The target is a PH domain-containing protein from Hyphomicrobiales, possibly a single domain of it: MDSISRYHLSAHEAGLWNVIDTTTGGPAEVEVDGKFMLLYKLPREEAEGWSRTLNAGLGAHRPSRAKP

The starting binder is a nanobody (VHH) of 120 residues: EVQLAESGGGLVEPGGSLRLSCAASGRFSSIWLAGWGRQAPGKQRELVATIDSDGRTSYVDSVKGRFTISRDNAKNTVYLQMNSLKPEDTAVYYCNANYETPDGYPRASWGQGTQVTVSS

Residues are numbered sequentially along each chain, with no antibody scheme. In the starting complex, the binder's CDR1 lies across target strand residues S10, H12, N18 and I20. CDR3 reaches the target's loops at G25, Y40 and K41, CDR2 touches target I4, and the framework adds contacts with target I4, T22, T24 and G25. All structures and binding effects here are computed, and none has been measured.

The first candidate, bearing L33E, S58G, Y59T and E100K, is predicted to underperform the parent sequence by a wide margin. It has no reliable pose, so only the parent's contacts offer clues. L33E puts a charge where leucine packs on target S10 and I20, and S58G removes a side chain resting on target I4, which Y59 only grazes. E100K reverses the charge of a residue that hydrogen-bonds to target Y40 and forms a salt bridge with target K41. The two charge changes are plausible causes, though neither is isolated.

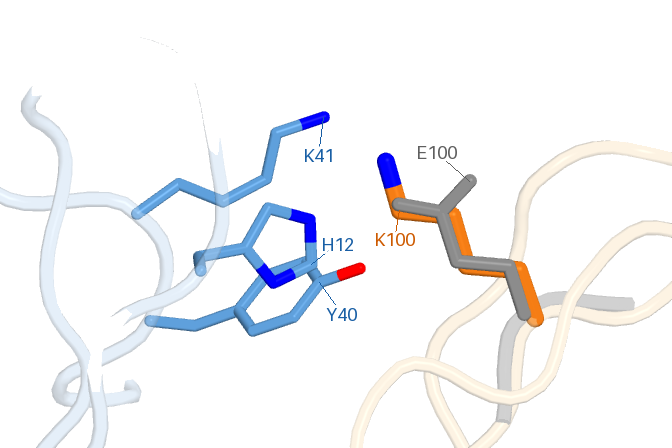
E100K laid onto the parent's pose near target H12, Y40 and K41, with the old side chain gray, the new one orange and target residues blue. Here and below, any dashes link polar atoms that lie close in one sampled model; the text counts only contacts that most of the models share.

Predicted affinity improves after W32F, T57I and A108F, and this candidate becomes the parent sequence. In CDR1, the smaller F32 keeps tryptophan's packing on target H12, N18 and Y40 but gives up I20 and P27. In CDR3, F108 covers target T24, G25, G26 and A66, where alanine only skimmed the glycines, whose exposed backbone should suit a flat ring. I57 in CDR2 brushes target M1 and D2, and the binder's D52 and D54 newly settle on target A11. The edits share the credit.

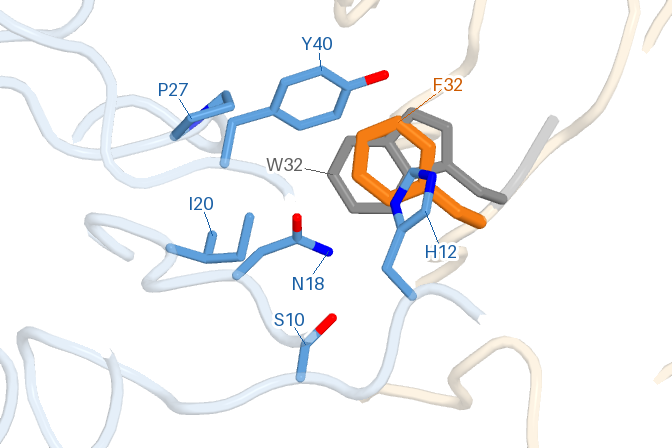
W32F beside target H12, N18, I20, P27 and Y40.

With F32Y, L33F and P106V in place, predicted binding falls steeply and no dependable pose remains. The edits add a hydroxyl to the ring against target H12, N18 and Y40, enlarge the side chain on target I20, and replace the rigid CDR3 proline on target Y40. Crowding or a looser loop could each be responsible.

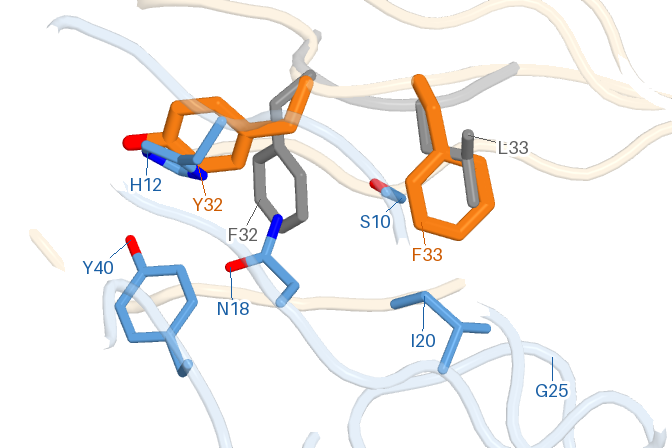
F32Y and L33F laid onto the parent's pose near target H12, N18, I20 and Y40.

Where E100D is made, the binder's computed affinity climbs, and the edit is carried forward. In the parent, this CDR3 glutamate hydrogen-bonds to and packs on target H12 and Y40, and pairs with target K41. Aspartate retains only the hydrogen bond to H12, so the contacts alone do not explain the gain. The shorter acid may fit beside the histidine with less strain, and the salt bridge appears dispensable.

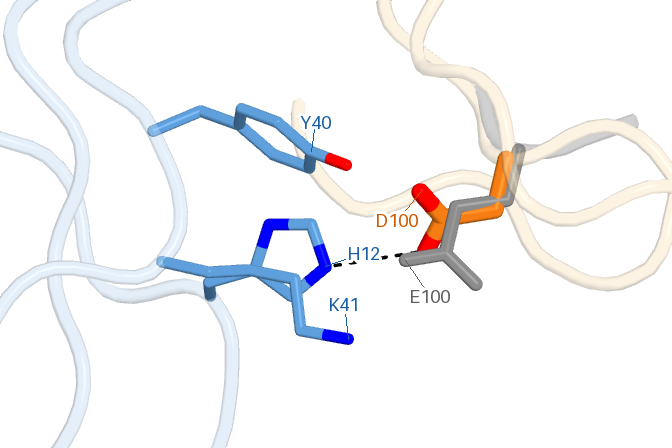
E100D beside target H12, Y40 and K41.

The binder bearing D100G is predicted to do far worse than the parent sequence, and cannot be placed on the target with confidence. Glycine removes the carboxylate that hydrogen-bonds to target H12 and makes CDR3 more flexible. Since this edit is made alone, it marks position 100 as important, probably as a polar anchor.

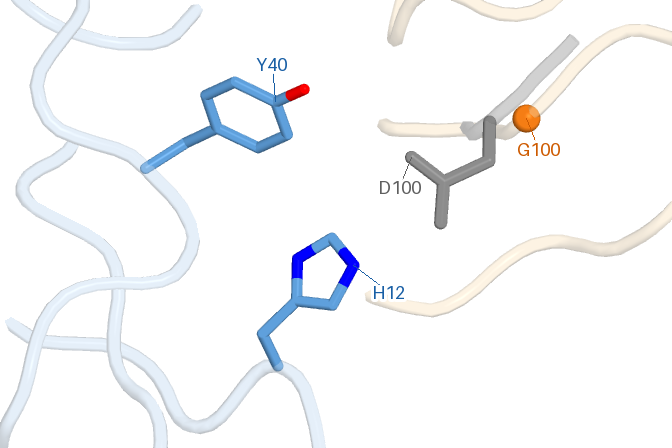
D100G laid onto the parent's pose near target H12 and Y40.

Modelled affinity is reduced after S53P. The parent's CDR2 serine packs on target H12 and hydrogen-bonds to its backbone, whereas proline makes only glancing contact with target A11 and H12. The binder's neighbouring D52 and D54 also lose their hold on A11. Proline has no amide hydrogen to donate and restricts the backbone, which probably keeps this turn from lying against the target strand.

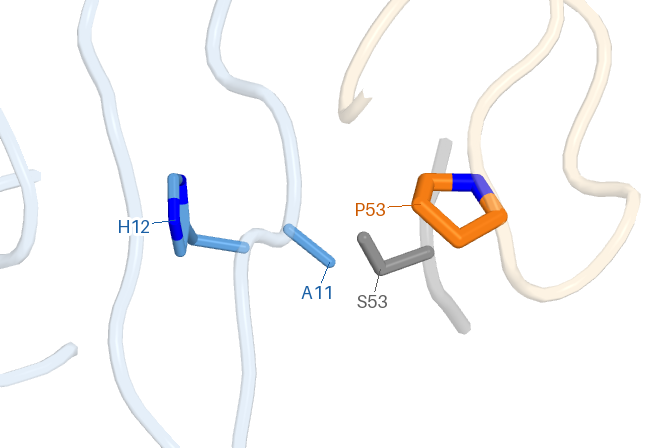
S53P beside target A11 and H12.

With S53G in place, predicted binding stays about level, and the parent sequence is retained. Glycine trades serine's contacts with target H12 for a backbone-to-backbone hydrogen bond with target A11. Taken with the proline result, this suggests that position 53 needs a suitable backbone more than a side chain.

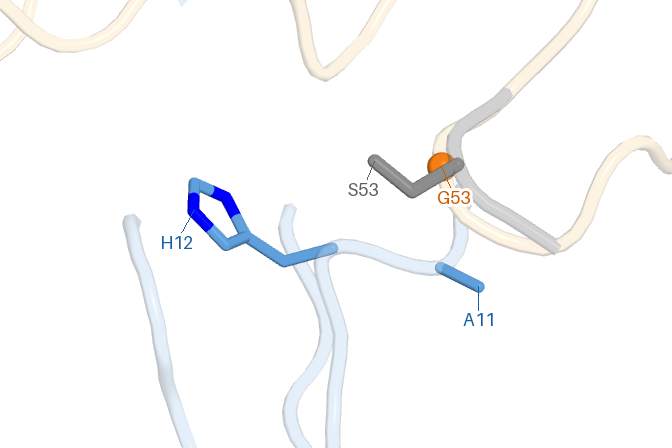
S53G beside target A11 and H12.

Where D100S, P106W and F108W are made, predicted affinity drops sharply, leaving no credible pose. Serine takes away the acid facing target H12, while the tryptophans add bulk against target Y40 and the T24–G26 loop. Losing the aspartate could be enough, as D100G suggests, so this says little about either tryptophan.

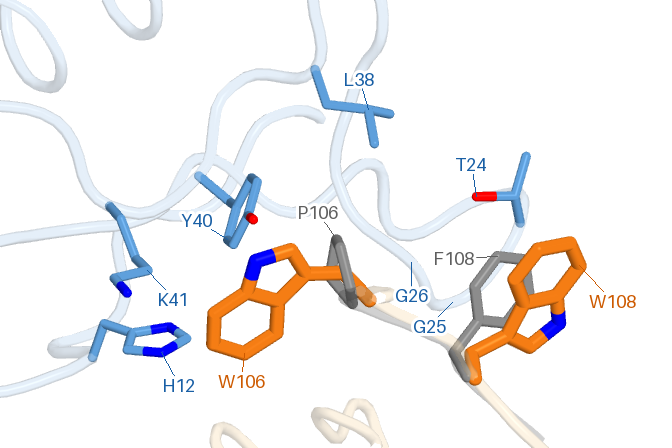
P106W and F108W laid onto the parent's pose near target T24, G25, G26 and Y40.

The candidate bearing F32V, I57K and N96Y ranks far below the parent sequence in predicted binding, and its pose is unresolved. Valine has less reach than the ring that packs on target H12 and N18. Tyrosine replaces a small CDR3 amide that hydrogen-bonds to the backbone of target G25, where a ring may not fit. I57 binds target D2 through its backbone, which lysine could in principle still do.

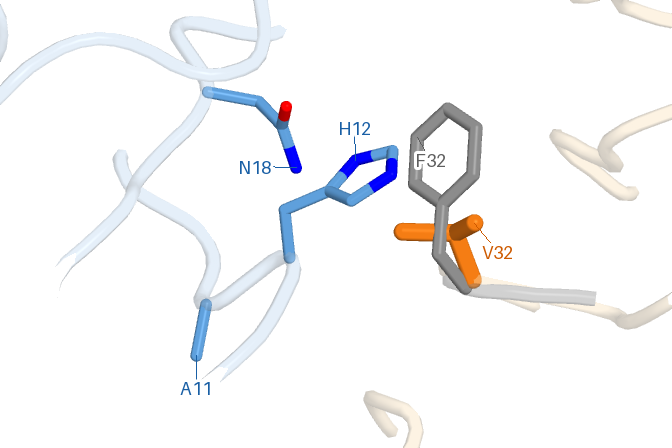
F32V laid onto the parent's pose near target A11, H12 and N18.

Computed affinity is greatly reduced after F32L, T50R, R56A and P106A, and no trustworthy pose emerges. In CDR2, a long, charged arginine replaces the threonine hydrogen-bonded to target H8. R56A relieves a close approach to the like-charged target R44 but forfeits packing on target W17. The other edits remove the ring on target H12 and N18 and the proline on target Y40. With so much disturbed, no single cause stands out.

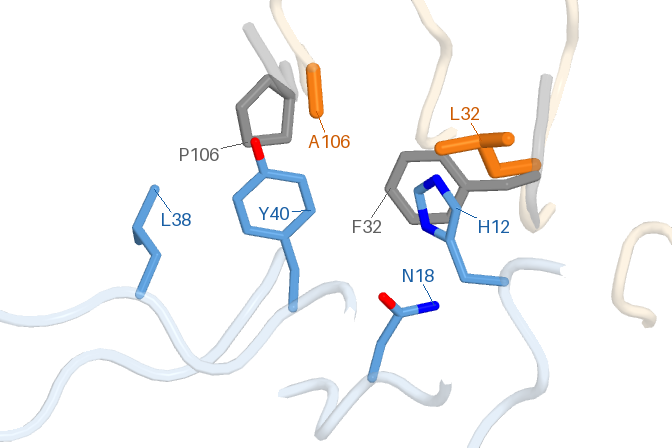
F32L and P106A laid onto the parent's pose near target H12, N18 and Y40.

With A34M, S53G, G104D and Y105T in place, predicted binding rises, and all four pass into the new parent sequence. G53 again makes its backbone hydrogen bond with target A11, and framework L47 gains packing on target G25. Position 34 in CDR1 and position 105 in CDR3 have no steady target contact before or after, and D104, like the glycine it replaces, only grazes target Y40. Because S53G alone is neutral, the other edits probably contribute, perhaps by shaping the loops, but the contacts do not show how.

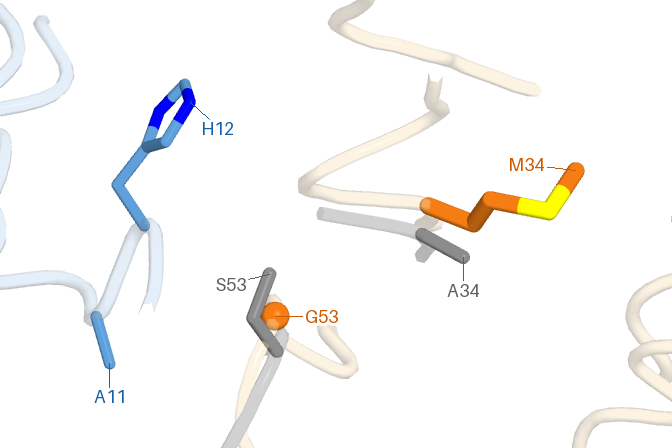
S53G and A34M, with target A11 and H12.

Where D100R is made, the binder's predicted affinity falls a long way. In the current parent, aspartate hydrogen-bonds to both target H12 and Y40. The arginine variant adopts a different pose, with R100 packing on target V32, D33 and M37 and forming a salt bridge with D33, close to the like-charged target K35. A long cation apparently cannot serve at the original site, and the new salt bridge does not compensate.

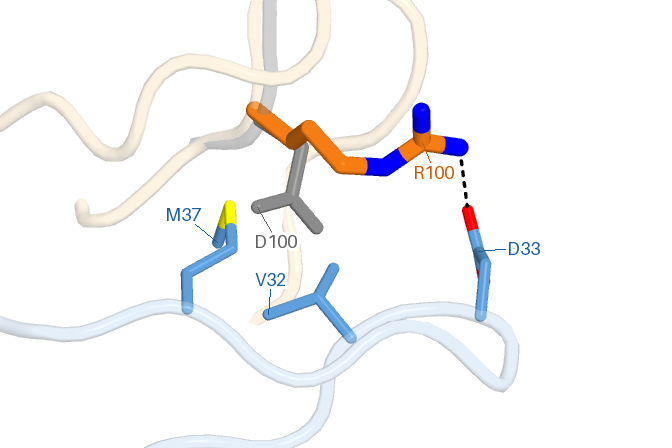
D100R with the parent binder laid onto the variant's pose, near target V32, D33 and M37.

The binder bearing P102L is predicted to perform much like the parent sequence, and the edit is not kept. Neither proline nor leucine makes steady contact with the target from this part of CDR3, which probably explains the tolerance.

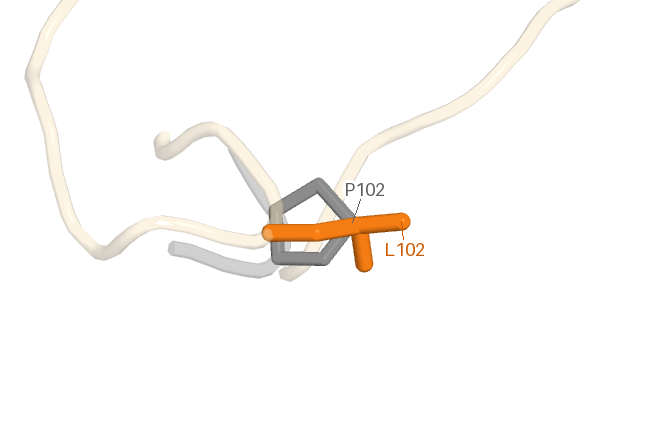
P102L, with no target residue close enough to be drawn.

Predicted affinity is sharply reduced after F32M, and the binder no longer finds a convincing pose. Methionine is hydrophobic too, but it is flexible and lacks the flat face that phenylalanine presents to target H12, N18 and Y40. This lone edit points to a need for an aromatic ring, consistent with the starting tryptophan and with the valine and leucine candidates. The tyrosine candidate carries other edits, so it leaves open whether a hydroxyl fits.

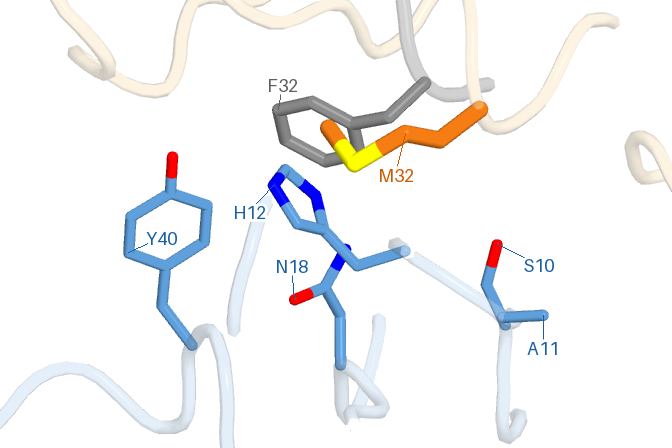
F32M beside target H12, N18 and Y40.

With D52V, G53R and D54N in place, modelled binding falls heavily and the pose is uncertain. In the parent, D52 packs on target S10 and A11, D52 and G53 hydrogen-bond to the backbone of A11, and D54 rests against it. Valine cannot make a side-chain hydrogen bond, arginine may crowd the close-fitting turn, and both of the turn's acids are lost together.

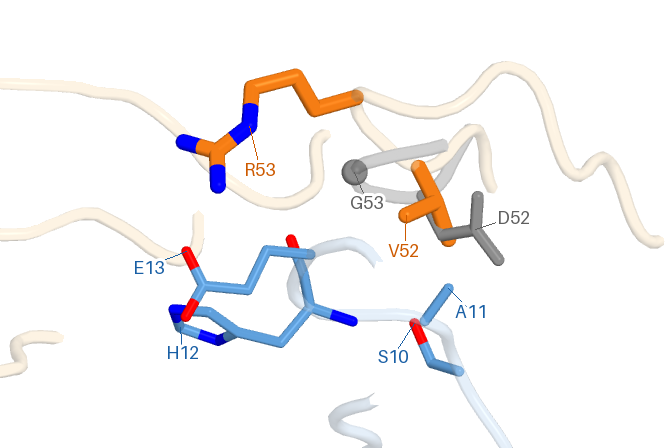
D52V and G53R laid onto the parent's pose near target S10, A11, H12 and E13.

Where S58L, D100T and P106R are made, expected affinity drops far below the parent's, with no well-defined pose. Leucine cannot reproduce the hydrogen bond from S58 to target H8, and may crowd target D2 and I4. The other edits change both CDR3 residues that pack on target Y40. Threonine, like serine, offers a hydroxyl but no charge at position 100, although neither is tested alone.

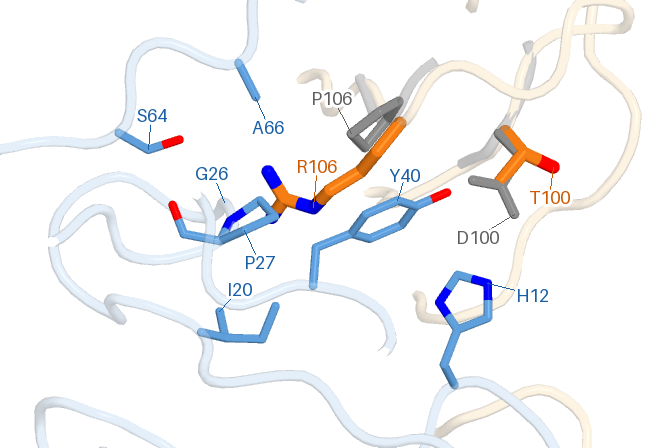
D100T and P106R laid onto the parent's pose near target H12, P27 and Y40.

The candidate bearing G53Y, D54Y, N98Y and R107E is predicted to underperform the parent sequence badly, and its placement is unreliable. Tyrosines replace the small residues against target A11 and the asparagine that hydrogen-bonds to the backbone of target G25, so steric interference is a reasonable guess. Glutamate might be expected to suit target K67, on which R107 packs, but any such benefit cannot be seen in this combination.

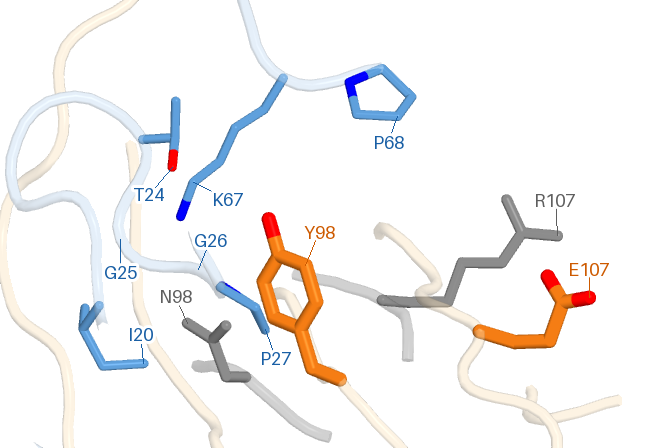
N98Y and R107E near target G25, G26, P27 and K67.

Computed affinity is much reduced after Y59F, N96D and N98H, again without a secure pose. Y59 packs on target M1 and pairs its backbone with target D2 and I4, roles that phenylalanine could plausibly keep. The likelier cause lies with the asparagines, which both hydrogen-bond to the backbone of target G25. Aspartate lacks the amide's hydrogen-bond donor and histidine changes its geometry, though neither edit is isolated.

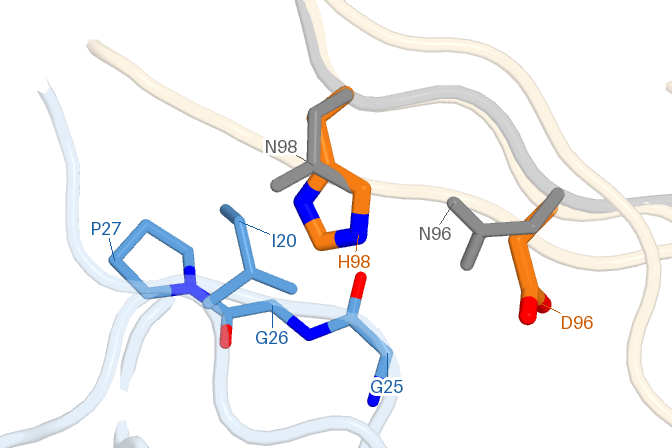
N96D and N98H laid onto the parent's pose near target I20, G25, G26 and P27.

The best design overall carries W32F, A34M, S53G, T57I, E100D, G104D, Y105T and A108F. It is predicted to bind far better than the start, with a confidently modelled interface: EVQLAESGGGLVEPGGSLRLSCAASGRFSSIFLMGWGRQAPGKQRELVATIDGDGRISYVDSVKGRFTISRDNAKNTVYLQMNSLKPEDTAVYYCNANYDTPDDTPRFSWGQGTQVTVSS

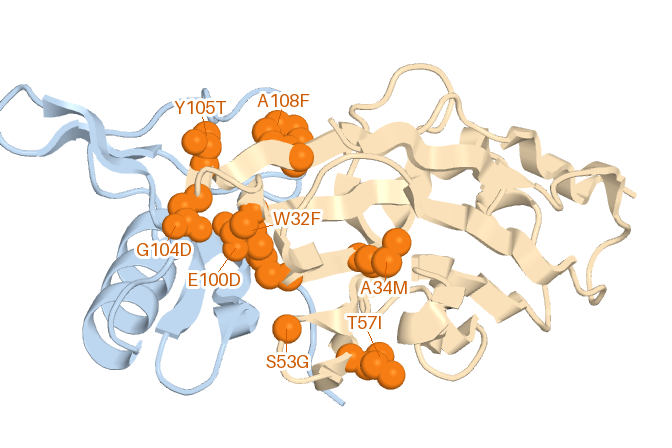
The final complex, with the target pale blue, the binder pale orange and the side chains that differ from the start as orange spheres.

The predictions favor a binder that meets target H12 and Y40 with an aromatic ring at position 32 and a short acid at position 100. Single edits support these choices most directly, arguing against methionine at 32 and against glycine or arginine at 100. They also favor serine or glycine over proline at 53, in a turn where D52 and D54 lie against target A11.

The remaining preferences rest on modelled contacts and combined edits, so they are less certain. The target's T24–G26 loop appears to suit hydrogen bonds to its backbone from the binder's N96, N98 and W110, with F108 and W110 packed over it. Binder residues 57 to 59 run along the target's N-terminus, pairing backbone with target D2 and I4, while S58 reaches target H8. The binder's L33 covers target I20, and P106 rests on target Y40. The predictions argue against crowding these close contacts with bulky side chains or replacing several at once, and they leave more freedom at binder positions that make little or no contact, such as 34, 102, 104 and 105.